Redesigning a nanobody against a SnoaL-like polyketide cyclase, one mutant at a time

The target is a SnoaL-like polyketide cyclase from the bacterium Scopulibacillus darangshiensis, and the sequence used may be only one domain of it. The binder is a nanobody, a single antibody domain that reaches its target mainly through three loops, CDR1, CDR2 and CDR3. Both chains are numbered sequentially, not by an antibody scheme.

Target: MFISLFASFPTAKFIVERVTCNQRKDADEWDVAVRWRLQGIHEGIGYFGRPSNKPIKILGINHVRVRNEKIVEEWMAFDGMDVLKQIHTNAENTSSD

Starting nanobody: QVQLQESGGGLVQAGGSLRLSCAASGTIFRNNAMGWYRQAPGKERELVAGISIDGSTTYADSVKGRFTISRDNAKNTVYLQMNSLKPEDTAVYYCAVQVPLSGSGRVQKIYWGQGTQVTVSS

The predicted pose of the binder on its target:
Amino acid sequence: MFISLFASFPTAKFIVERVTCNQRKDADEWDVAVRWRLQGIHEGIGYFGRPSNKPIKILGINHVRVRNEKIVEEWMAFDGMDVLKQIHTNAENTSSD
Amino acid sequence: QVQLQESGGGLVQAGGSLRLSCAASGTIFRNNAMGWYRQAPGKERELVAGISIDGSTTYADSVKGRFTISRDNAKNTVYLQMNSLKPEDTAVYYCAVQVPLSGSGRVQKIYWGQGTQVTVSS
């Protein structure tokens, strides 16, 4: 879905889980919150380094402002530390260390 | 603070070619990702092609081998060369720039163009 994430996860599936909409009282504008999930494999080079080929799941939220059926502002937030944790998890299952 | 202007859309017959351009104005640094999205009536906006800050490219499966993204950092412009166009490519094409707002890149501002119509007739 997003260029920076798609660089690292080029075959990922982007899934919208919930959309909430609120119309602003004084304008034909909408505030839209989108909760989404991205599922894929770390196959690409990007923010998260060289491909690890690990499966990943990313949870994220976008805030979108819409006017006249056009997006006029958009912000995206996701948990990048959780992505790094998934990429670097050792298959040994070292729960006790 | 960032404004995007798409151009190059239009009507073209199936099998034809178009080249889209998106000029960015305002404060843009090379730490941005740029790309093209499209939205057909009644469908969700989808990523068509993207180019990250290191020059890496990504493409939707439906356009691989037919579309090529490139950019000119000196002109703050991204291009989409669209070859072998099909009626299924008919959509409004939007330019996007993605700017990290935090050092970790976990929060990003997304700037959108107003869109340019591409219509492919048979």

The nanobody sat on a patch made of the target's first residues (M1, F2, I3, S4, F6, A7), the loop around Y47, and a stretch running from K70 to G80. Much of this patch is greasy, but E73 and E74 add negative charge. In the starting design, CDR3 did most of the work. Q98 met F2 and I3, K109 formed a salt bridge with E73, and Q108 and I110 paired backbone to backbone with M76 and E74.

Structures and outcomes here are computed, not measured: each verdict on binding reflects how a structure prediction model scored the interface. Each mutant was built on the best design so far, which at first was the starting nanobody.

The first mutant carried two CDR3 substitutions, G105A and I110A. It was predicted to bind much more weakly, and the best design so far was unchanged. G105 had only grazed the target's F78, while I110 had pressed against F2 and E74. The model could no longer place the complex reliably, so there are no new contacts to compare. Alanine's smaller greasy surface at 110 may have contributed, but the two edits were not separated.

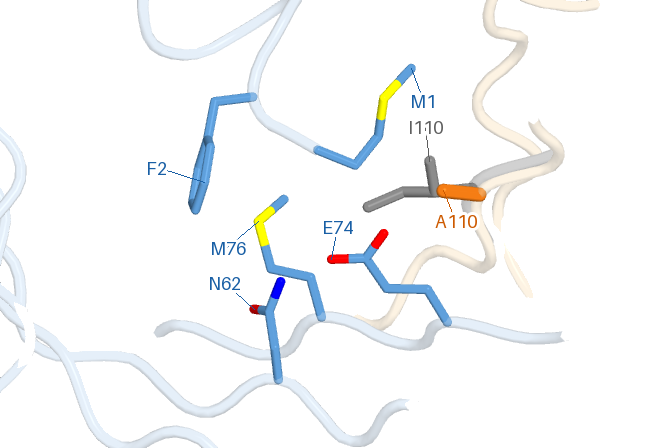
Close-up of I110A, with the old side chain in gray, the new one in orange, and target residues M1, F2, N62, E74 and M76 in blue. Only one of the repeated predictions is pictured each time, with dashes for its possible hydrogen bonds; a bond that most other predictions lack is treated as absent in the text.

Next came I51V, in CDR2. It was expected to leave affinity about the same, and it was not carried forward. I51 only brushed the target's I3, and V51 did likewise. Swapping one greasy side chain for a slightly smaller one probably matters little where contact is so light.

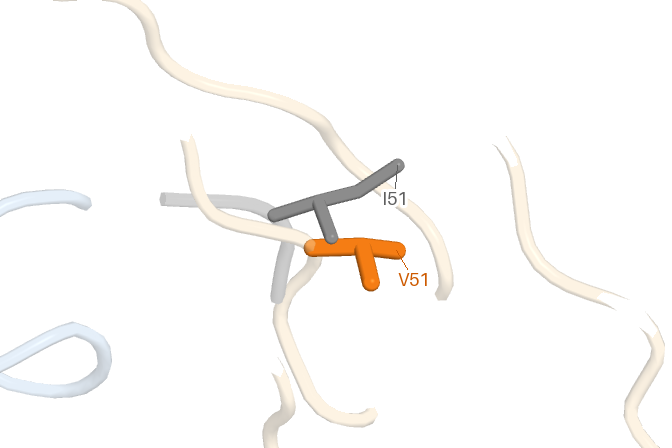
Close-up of I51V, where no target residue is close enough to be drawn.

The next substitution was Q98E, in CDR3. It was predicted to strengthen binding by a large margin and became the best design so far. Q98 had touched F2 and I3, and its side chain had hydrogen-bonded to the backbone of I3 and S4. E98 kept all of that and added a hydrogen bond to S4 itself, while the binder's L101 settled against W75. Glutamate's negative charge may have made the hydrogen bonding stronger.

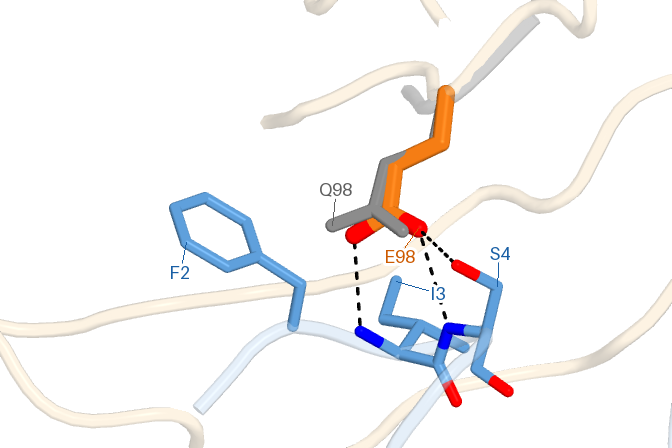
Close-up of Q98E with target residues F2, I3 and S4.

Another mutant combined R30S in CDR1 with E98L and K109R in CDR3. Binding was predicted to be much weaker, so none of the three was kept. R30 had no lasting contact with the target, E98 held the hydrogen bonds just described, and K109 had its salt bridge with E73 and lay against W75. The model gave no dependable placement for the new complex. Arginine keeps lysine's positive charge, whereas leucine's side chain cannot hydrogen-bond, so E98L is the likelier culprit, though this mutant cannot prove it.

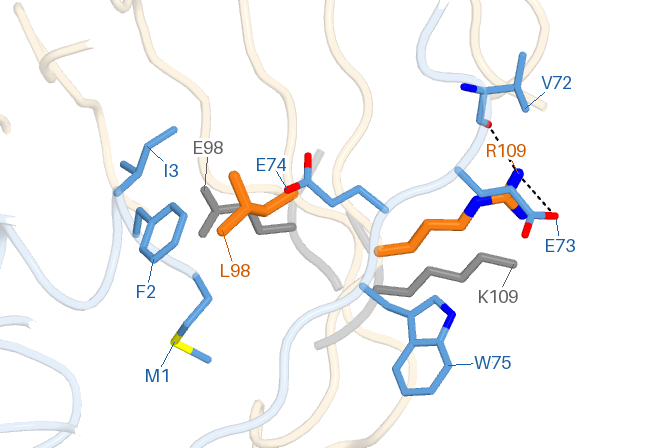
Close-up of K109R and E98L with target residues M1, F2, I3, V72, E73, E74 and W75.

Y59L in CDR2 was then joined by E98S and Q108Y in CDR3. This mutant was expected to reduce affinity and was set aside. L59 merely grazed F6. Y108 gained contact with Y47 and F78 and kept its backbone pairing with M76, but lost the hydrogen bond Q108 had made to S4. S98 lost its predecessor's hydrogen bonds and only skimmed I3, S4 and Y47. Serine is much shorter than glutamate, which may explain part of the drop, but the edits came together.

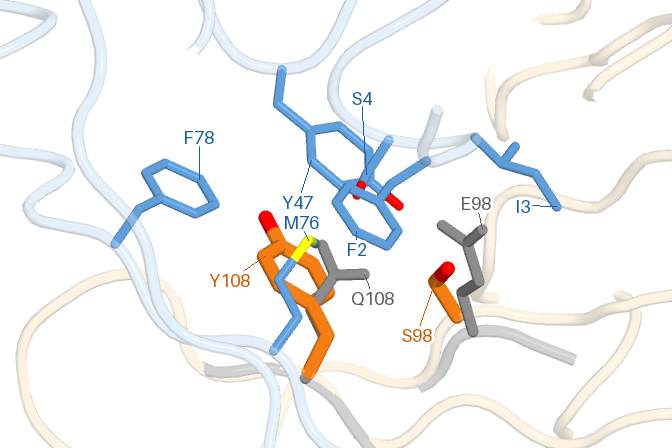
Close-up of Q108Y and E98S with target residues F2, I3, S4, Y47, M76 and F78.

The following mutant paired S52M in CDR2 with Q108F in CDR3. It was predicted to bind more tightly, and both substitutions were carried forward. S52 had made no lasting contact, while M52 reached Y47. F108 gave up the hydrogen bond to S4 but touched S4, Y47, M76 and F78, and it kept the backbone pairing with M76. Extra greasy surface near Y47 probably helped, though which edit mattered was not shown.

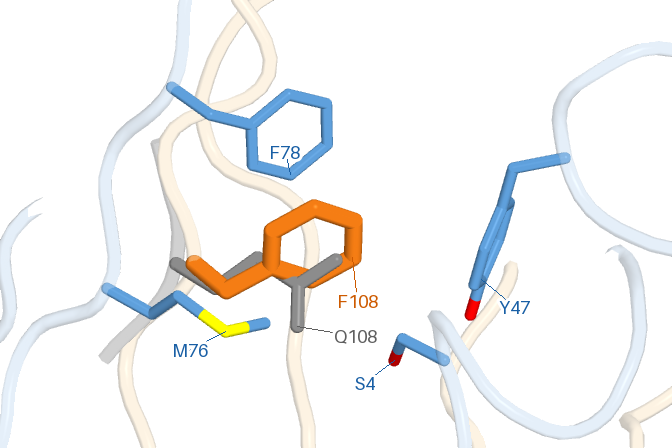
Close-up of Q108F with target residues S4, Y47, M76 and F78.

G35D in CDR1 and I110K in CDR3 came next. Together they were predicted to diminish binding greatly, and the best design so far stood. D35 pressed on I3, which G35 had only brushed. K110 still touched F2 and E74, kept its backbone pairing with E74, and added a side-chain hydrogen bond to the backbone of M1. Meanwhile Y37 lost its contacts with I3. Both edits set a charge against greasy target residues, a plausible cost that the new contacts did not repay.

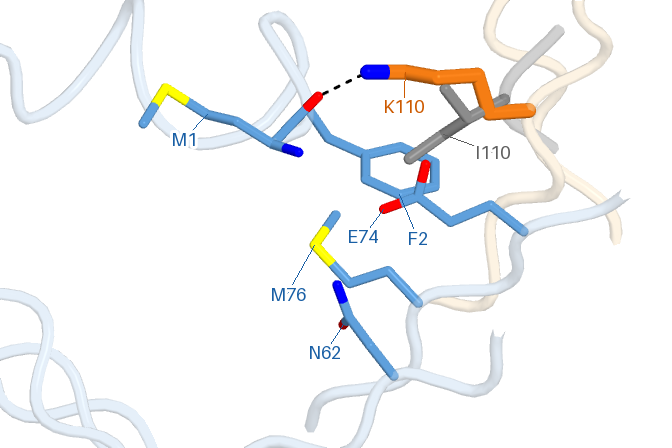
Close-up of I110K with target residues M1, F2, N62, E74 and M76.

A33R in CDR1 was then tested with E98L in CDR3. The pair was expected to hurt binding badly, and neither was kept. A33 had rested on I3, and E98 had held F2, I3 and S4. Again the model found no trustworthy placement. Arginine is far bulkier than alanine and leucine loses the hydrogen bonds, so either could be to blame.

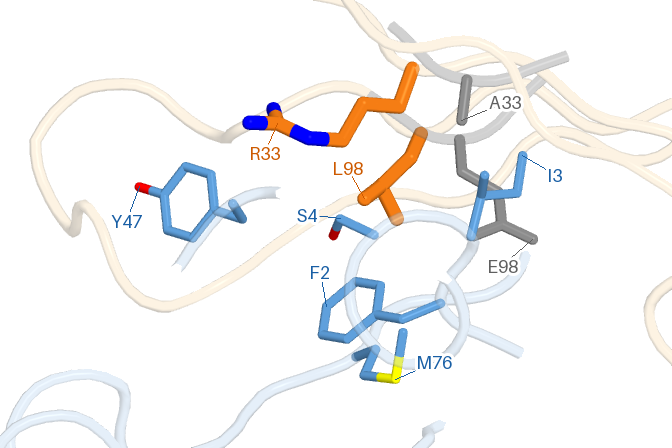
Close-up of E98L and A33R with target residues F2, I3, S4, Y47 and M76.

Another mutant carried Y59D in CDR2 with S104F and I110Y in CDR3. Its binding was predicted to be weaker, and it was dropped. D59 grazed F6 just as Y59 had. F104 kept S104's contact with M81 and added L84, along with a backbone hydrogen bond to Y47. Y110 kept I110's contacts and added M76. On the other side of the ledger, M52 came away from Y47. The contacts do not clearly explain the loss.

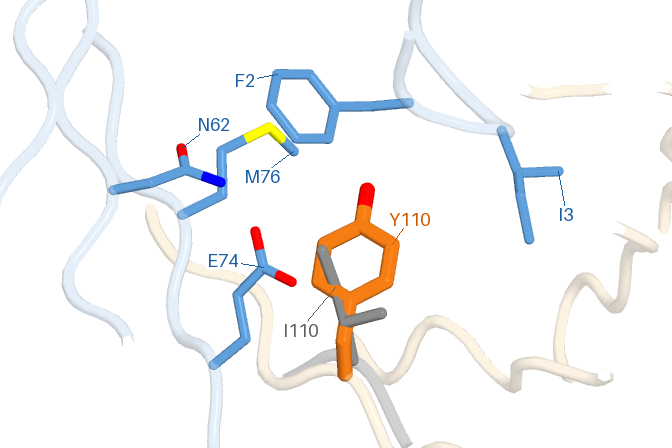
Close-up of I110Y with target residues F2, I3, N62, E74 and M76.

Three substitutions followed in N31D (CDR1), Y59L (CDR2) and K109N (CDR3). They were predicted to weaken binding and were not adopted. N31 had touched Y47 and hydrogen-bonded to it through its backbone, but D31 only skimmed it. L59 changed little. N109 lost K109's salt bridge with E73 and merely brushed E74 and W75. Losing a positive charge beside two glutamates is a reasonable suspect, but not an isolated one.

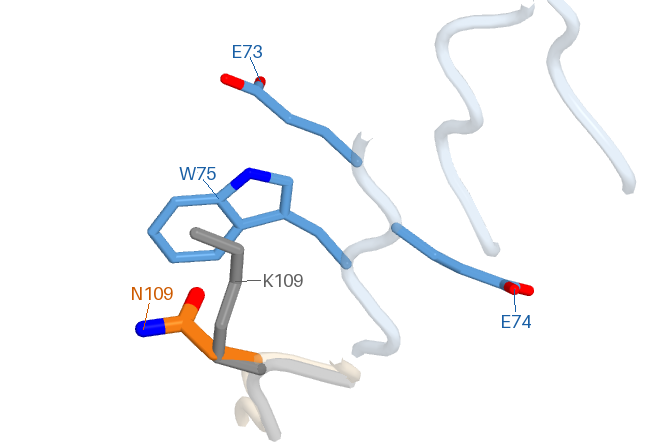
Close-up of K109N with target residues E73, E74 and W75.

N31V in CDR1 was next combined with I51L in CDR2. The mutant was expected to bind more weakly, leaving the best design so far in place. V31 lost all lasting contact with the target, while L51 still only grazed I3. M52 and P100 also came away from Y47, and L101 left W75. N32 gained a hydrogen bond to S4, which evidently did not compensate. Less contact around Y47 may account for the result.

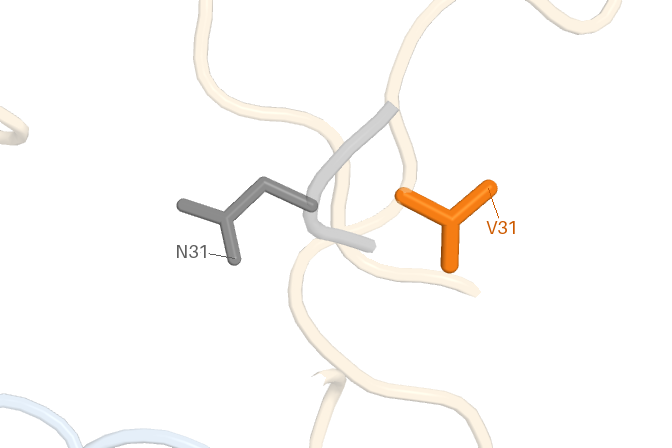
Close-up of N31V, with the old binder laid onto the new pose and no target residue close enough to be drawn.

T58N, in CDR2, was tried alone. Its predicted binding was essentially unchanged, so it was not carried forward. T58 had rested on F6, and N58 did the same while also reaching A7. Elsewhere P100 lost Y47 and S104 lost M81. Both side chains are small and polar, which fits the lack of a difference.

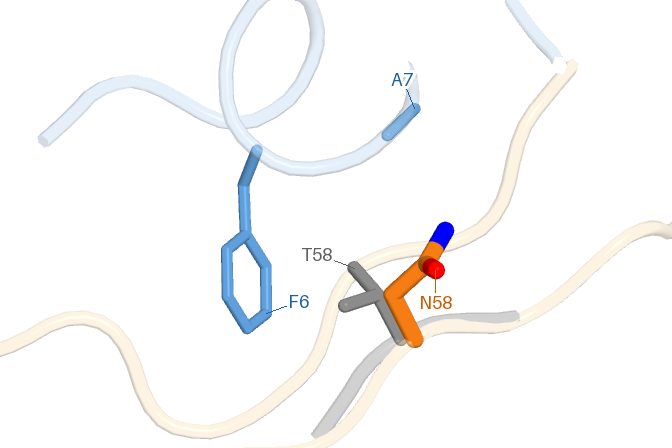
Close-up of T58N with target residues F6 and A7.

E98L, in CDR3, was then tested by itself. It was predicted to weaken binding severely and was rejected. E98 had touched F2 and I3 and hydrogen-bonded to S4 and to the backbone of I3 and S4. With L98 the model could not settle on a placement. Leucine's side chain cannot hydrogen-bond, which probably explains the damage. This mutant shows that the substitution is harmful without any partner, so it may well have driven the two earlier failures that included it.

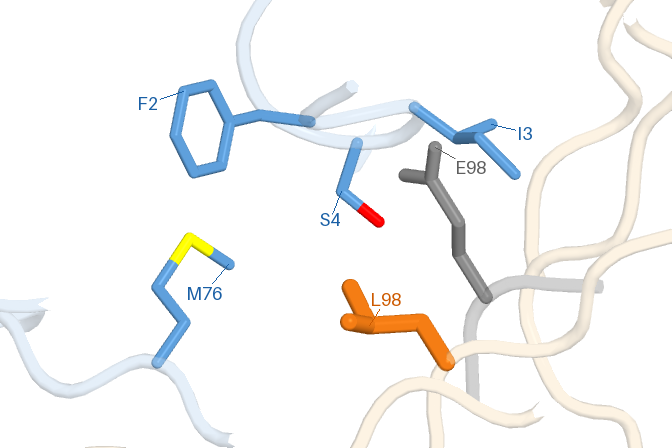
Close-up of E98L with target residues F2, I3, S4 and M76.

The next mutant changed CDR2 at three places, with G50D, I51L and Y59D. It was expected to reduce affinity, and nothing was kept. D50 pressed on I3 and F6, where G50 had only brushed I3. L51 lost its light touch on I3, and D59 still grazed F6. A33 also came off I3, and P100 left Y47. Placing a negative charge against greasy I3 and F6 may be unfavorable, though the edits were not separated.

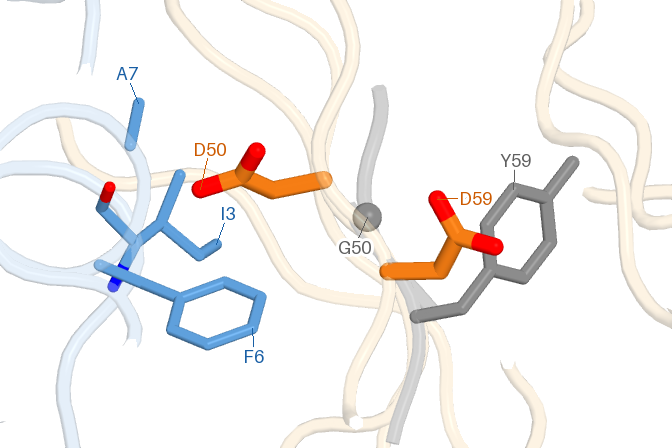
Close-up of G50D and Y59D with target residues I3, F6 and A7.

E98Q, which restored the starting residue, came with G105H, also in CDR3. The mutant was predicted to bind less tightly and was passed over. Q98 kept the hydrogen bonds to S4 and to the backbone of I3 and S4, but traded its contact with F2 and I3 for M76. H105 kept G105's backbone pairing with G80 and touched that residue too. Losing glutamate's charge is a likely factor, in line with the earlier gain from Q98E.

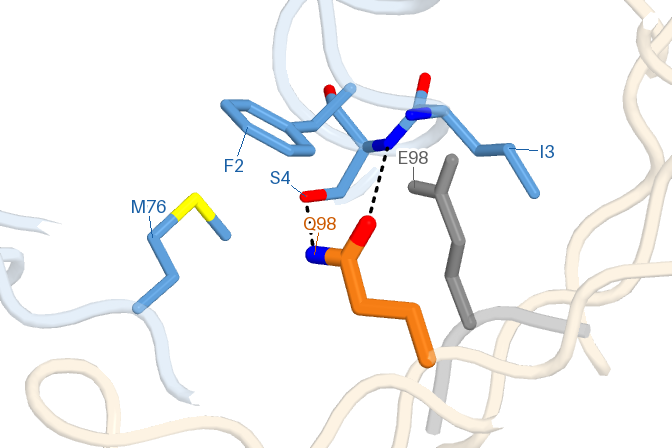
Close-up of E98Q with target residues F2, I3, S4 and M76.

N32I in CDR1 was paired with E98D in CDR3. Binding was predicted to suffer, and the best design so far held. I32 rested on Y47, which N32 had only brushed. D98 still hydrogen-bonded to S4 and its backbone, but lost F2 and I3. Aspartate has the same charge as glutamate on a shorter side chain, so reach may matter as well as charge.

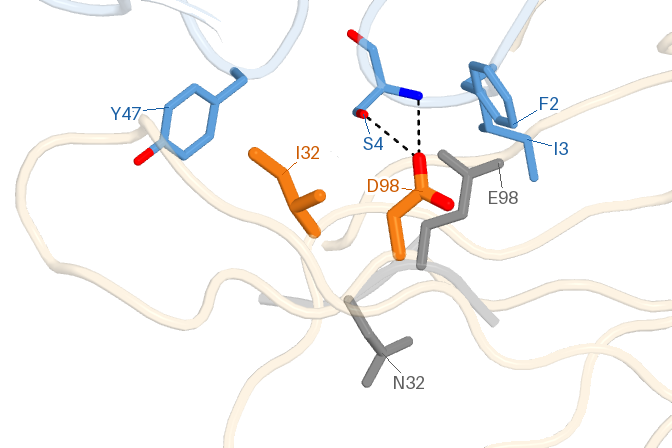
Close-up of E98D and N32I with target residues F2, I3, S4 and Y47.

Another mutant joined T58N in CDR2 with V107I and F108Q in CDR3. It was predicted to boost binding, and all three substitutions were carried forward. N58 again met F6 and A7. I107 rested on W75, which V107 had only grazed. Q108 regained the hydrogen bond to S4 and kept the backbone pairing with M76, at the price of contact with Y47 and F78. T58N had made no difference alone, so the gain more likely involves the other two. Isoleucine's larger greasy surface may suit W75.

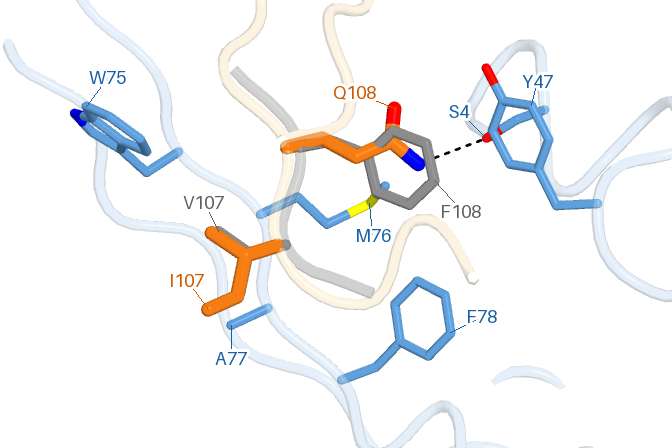
Close-up of F108Q and V107I with target residues S4, Y47, W75, M76, A77 and F78.

That mutant was the best design overall, predicted to bind much more tightly than the starting nanobody. It differs from the start by S52M, T58N, Q98E and V107I, since position 108 returned to glutamine. Whether it binds in reality is unknown.

Final nanobody: QVQLQESGGGLVQAGGSLRLSCAASGTIFRNNAMGWYRQAPGKERELVAGIMIDGSTNYADSVKGRFTISRDNAKNTVYLQMNSLKPEDTAVYYCAVEVPLSGSGRIQKIYWGQGTQVTVSS

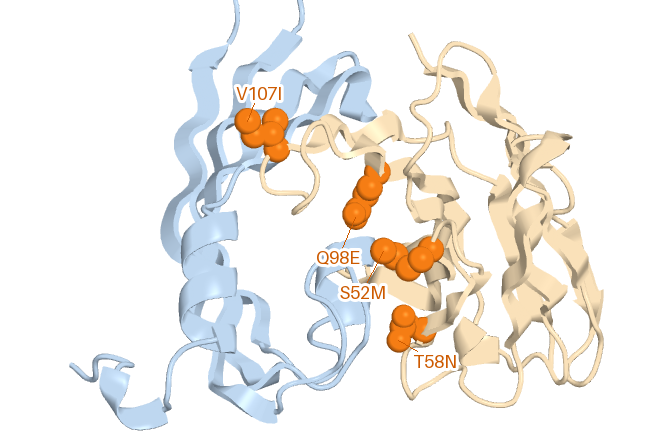
The whole final complex, with the target in pale blue, the binder in pale orange, and the side chains that differ from the start as orange spheres.

What does this target want from a binder? Above all, the predictions favor glutamate at position 98, facing F2, I3 and S4. Both its gain over glutamine and the harm from leucine were seen in single substitutions. Serine and aspartate also appeared only in weaker mutants, but always with other edits. A side chain here should be negatively charged, able to hydrogen-bond, and long enough to reach.

Along the strand from E73 to M76, the predictions favor lysine at 109, whose positive charge answers E73, and a greasy isoleucine at 110, against F2 and E74. Alanine, lysine and tyrosine at 110 all came in weaker mutants, though never alone. Isoleucine at 107, against W75, and methionine at 52, near S4, A7 and Y47, belong to the best design, but neither was tested by itself. Position 108 is less settled: glutamine and phenylalanine each arrived in an improved mutant, one offering a hydrogen bond to S4 and the other more greasy contact.

Some positions look forgiving. Valine at 51 and asparagine at 58 changed little on their own. What to avoid, with less certainty because the edits came in groups, is acidic residues at 35 or 50 beside I3, a bulky charged residue at 33, and the loss of lysine at 109. More contact was not always better: several mutants gained new touches and were still predicted to bind more weakly.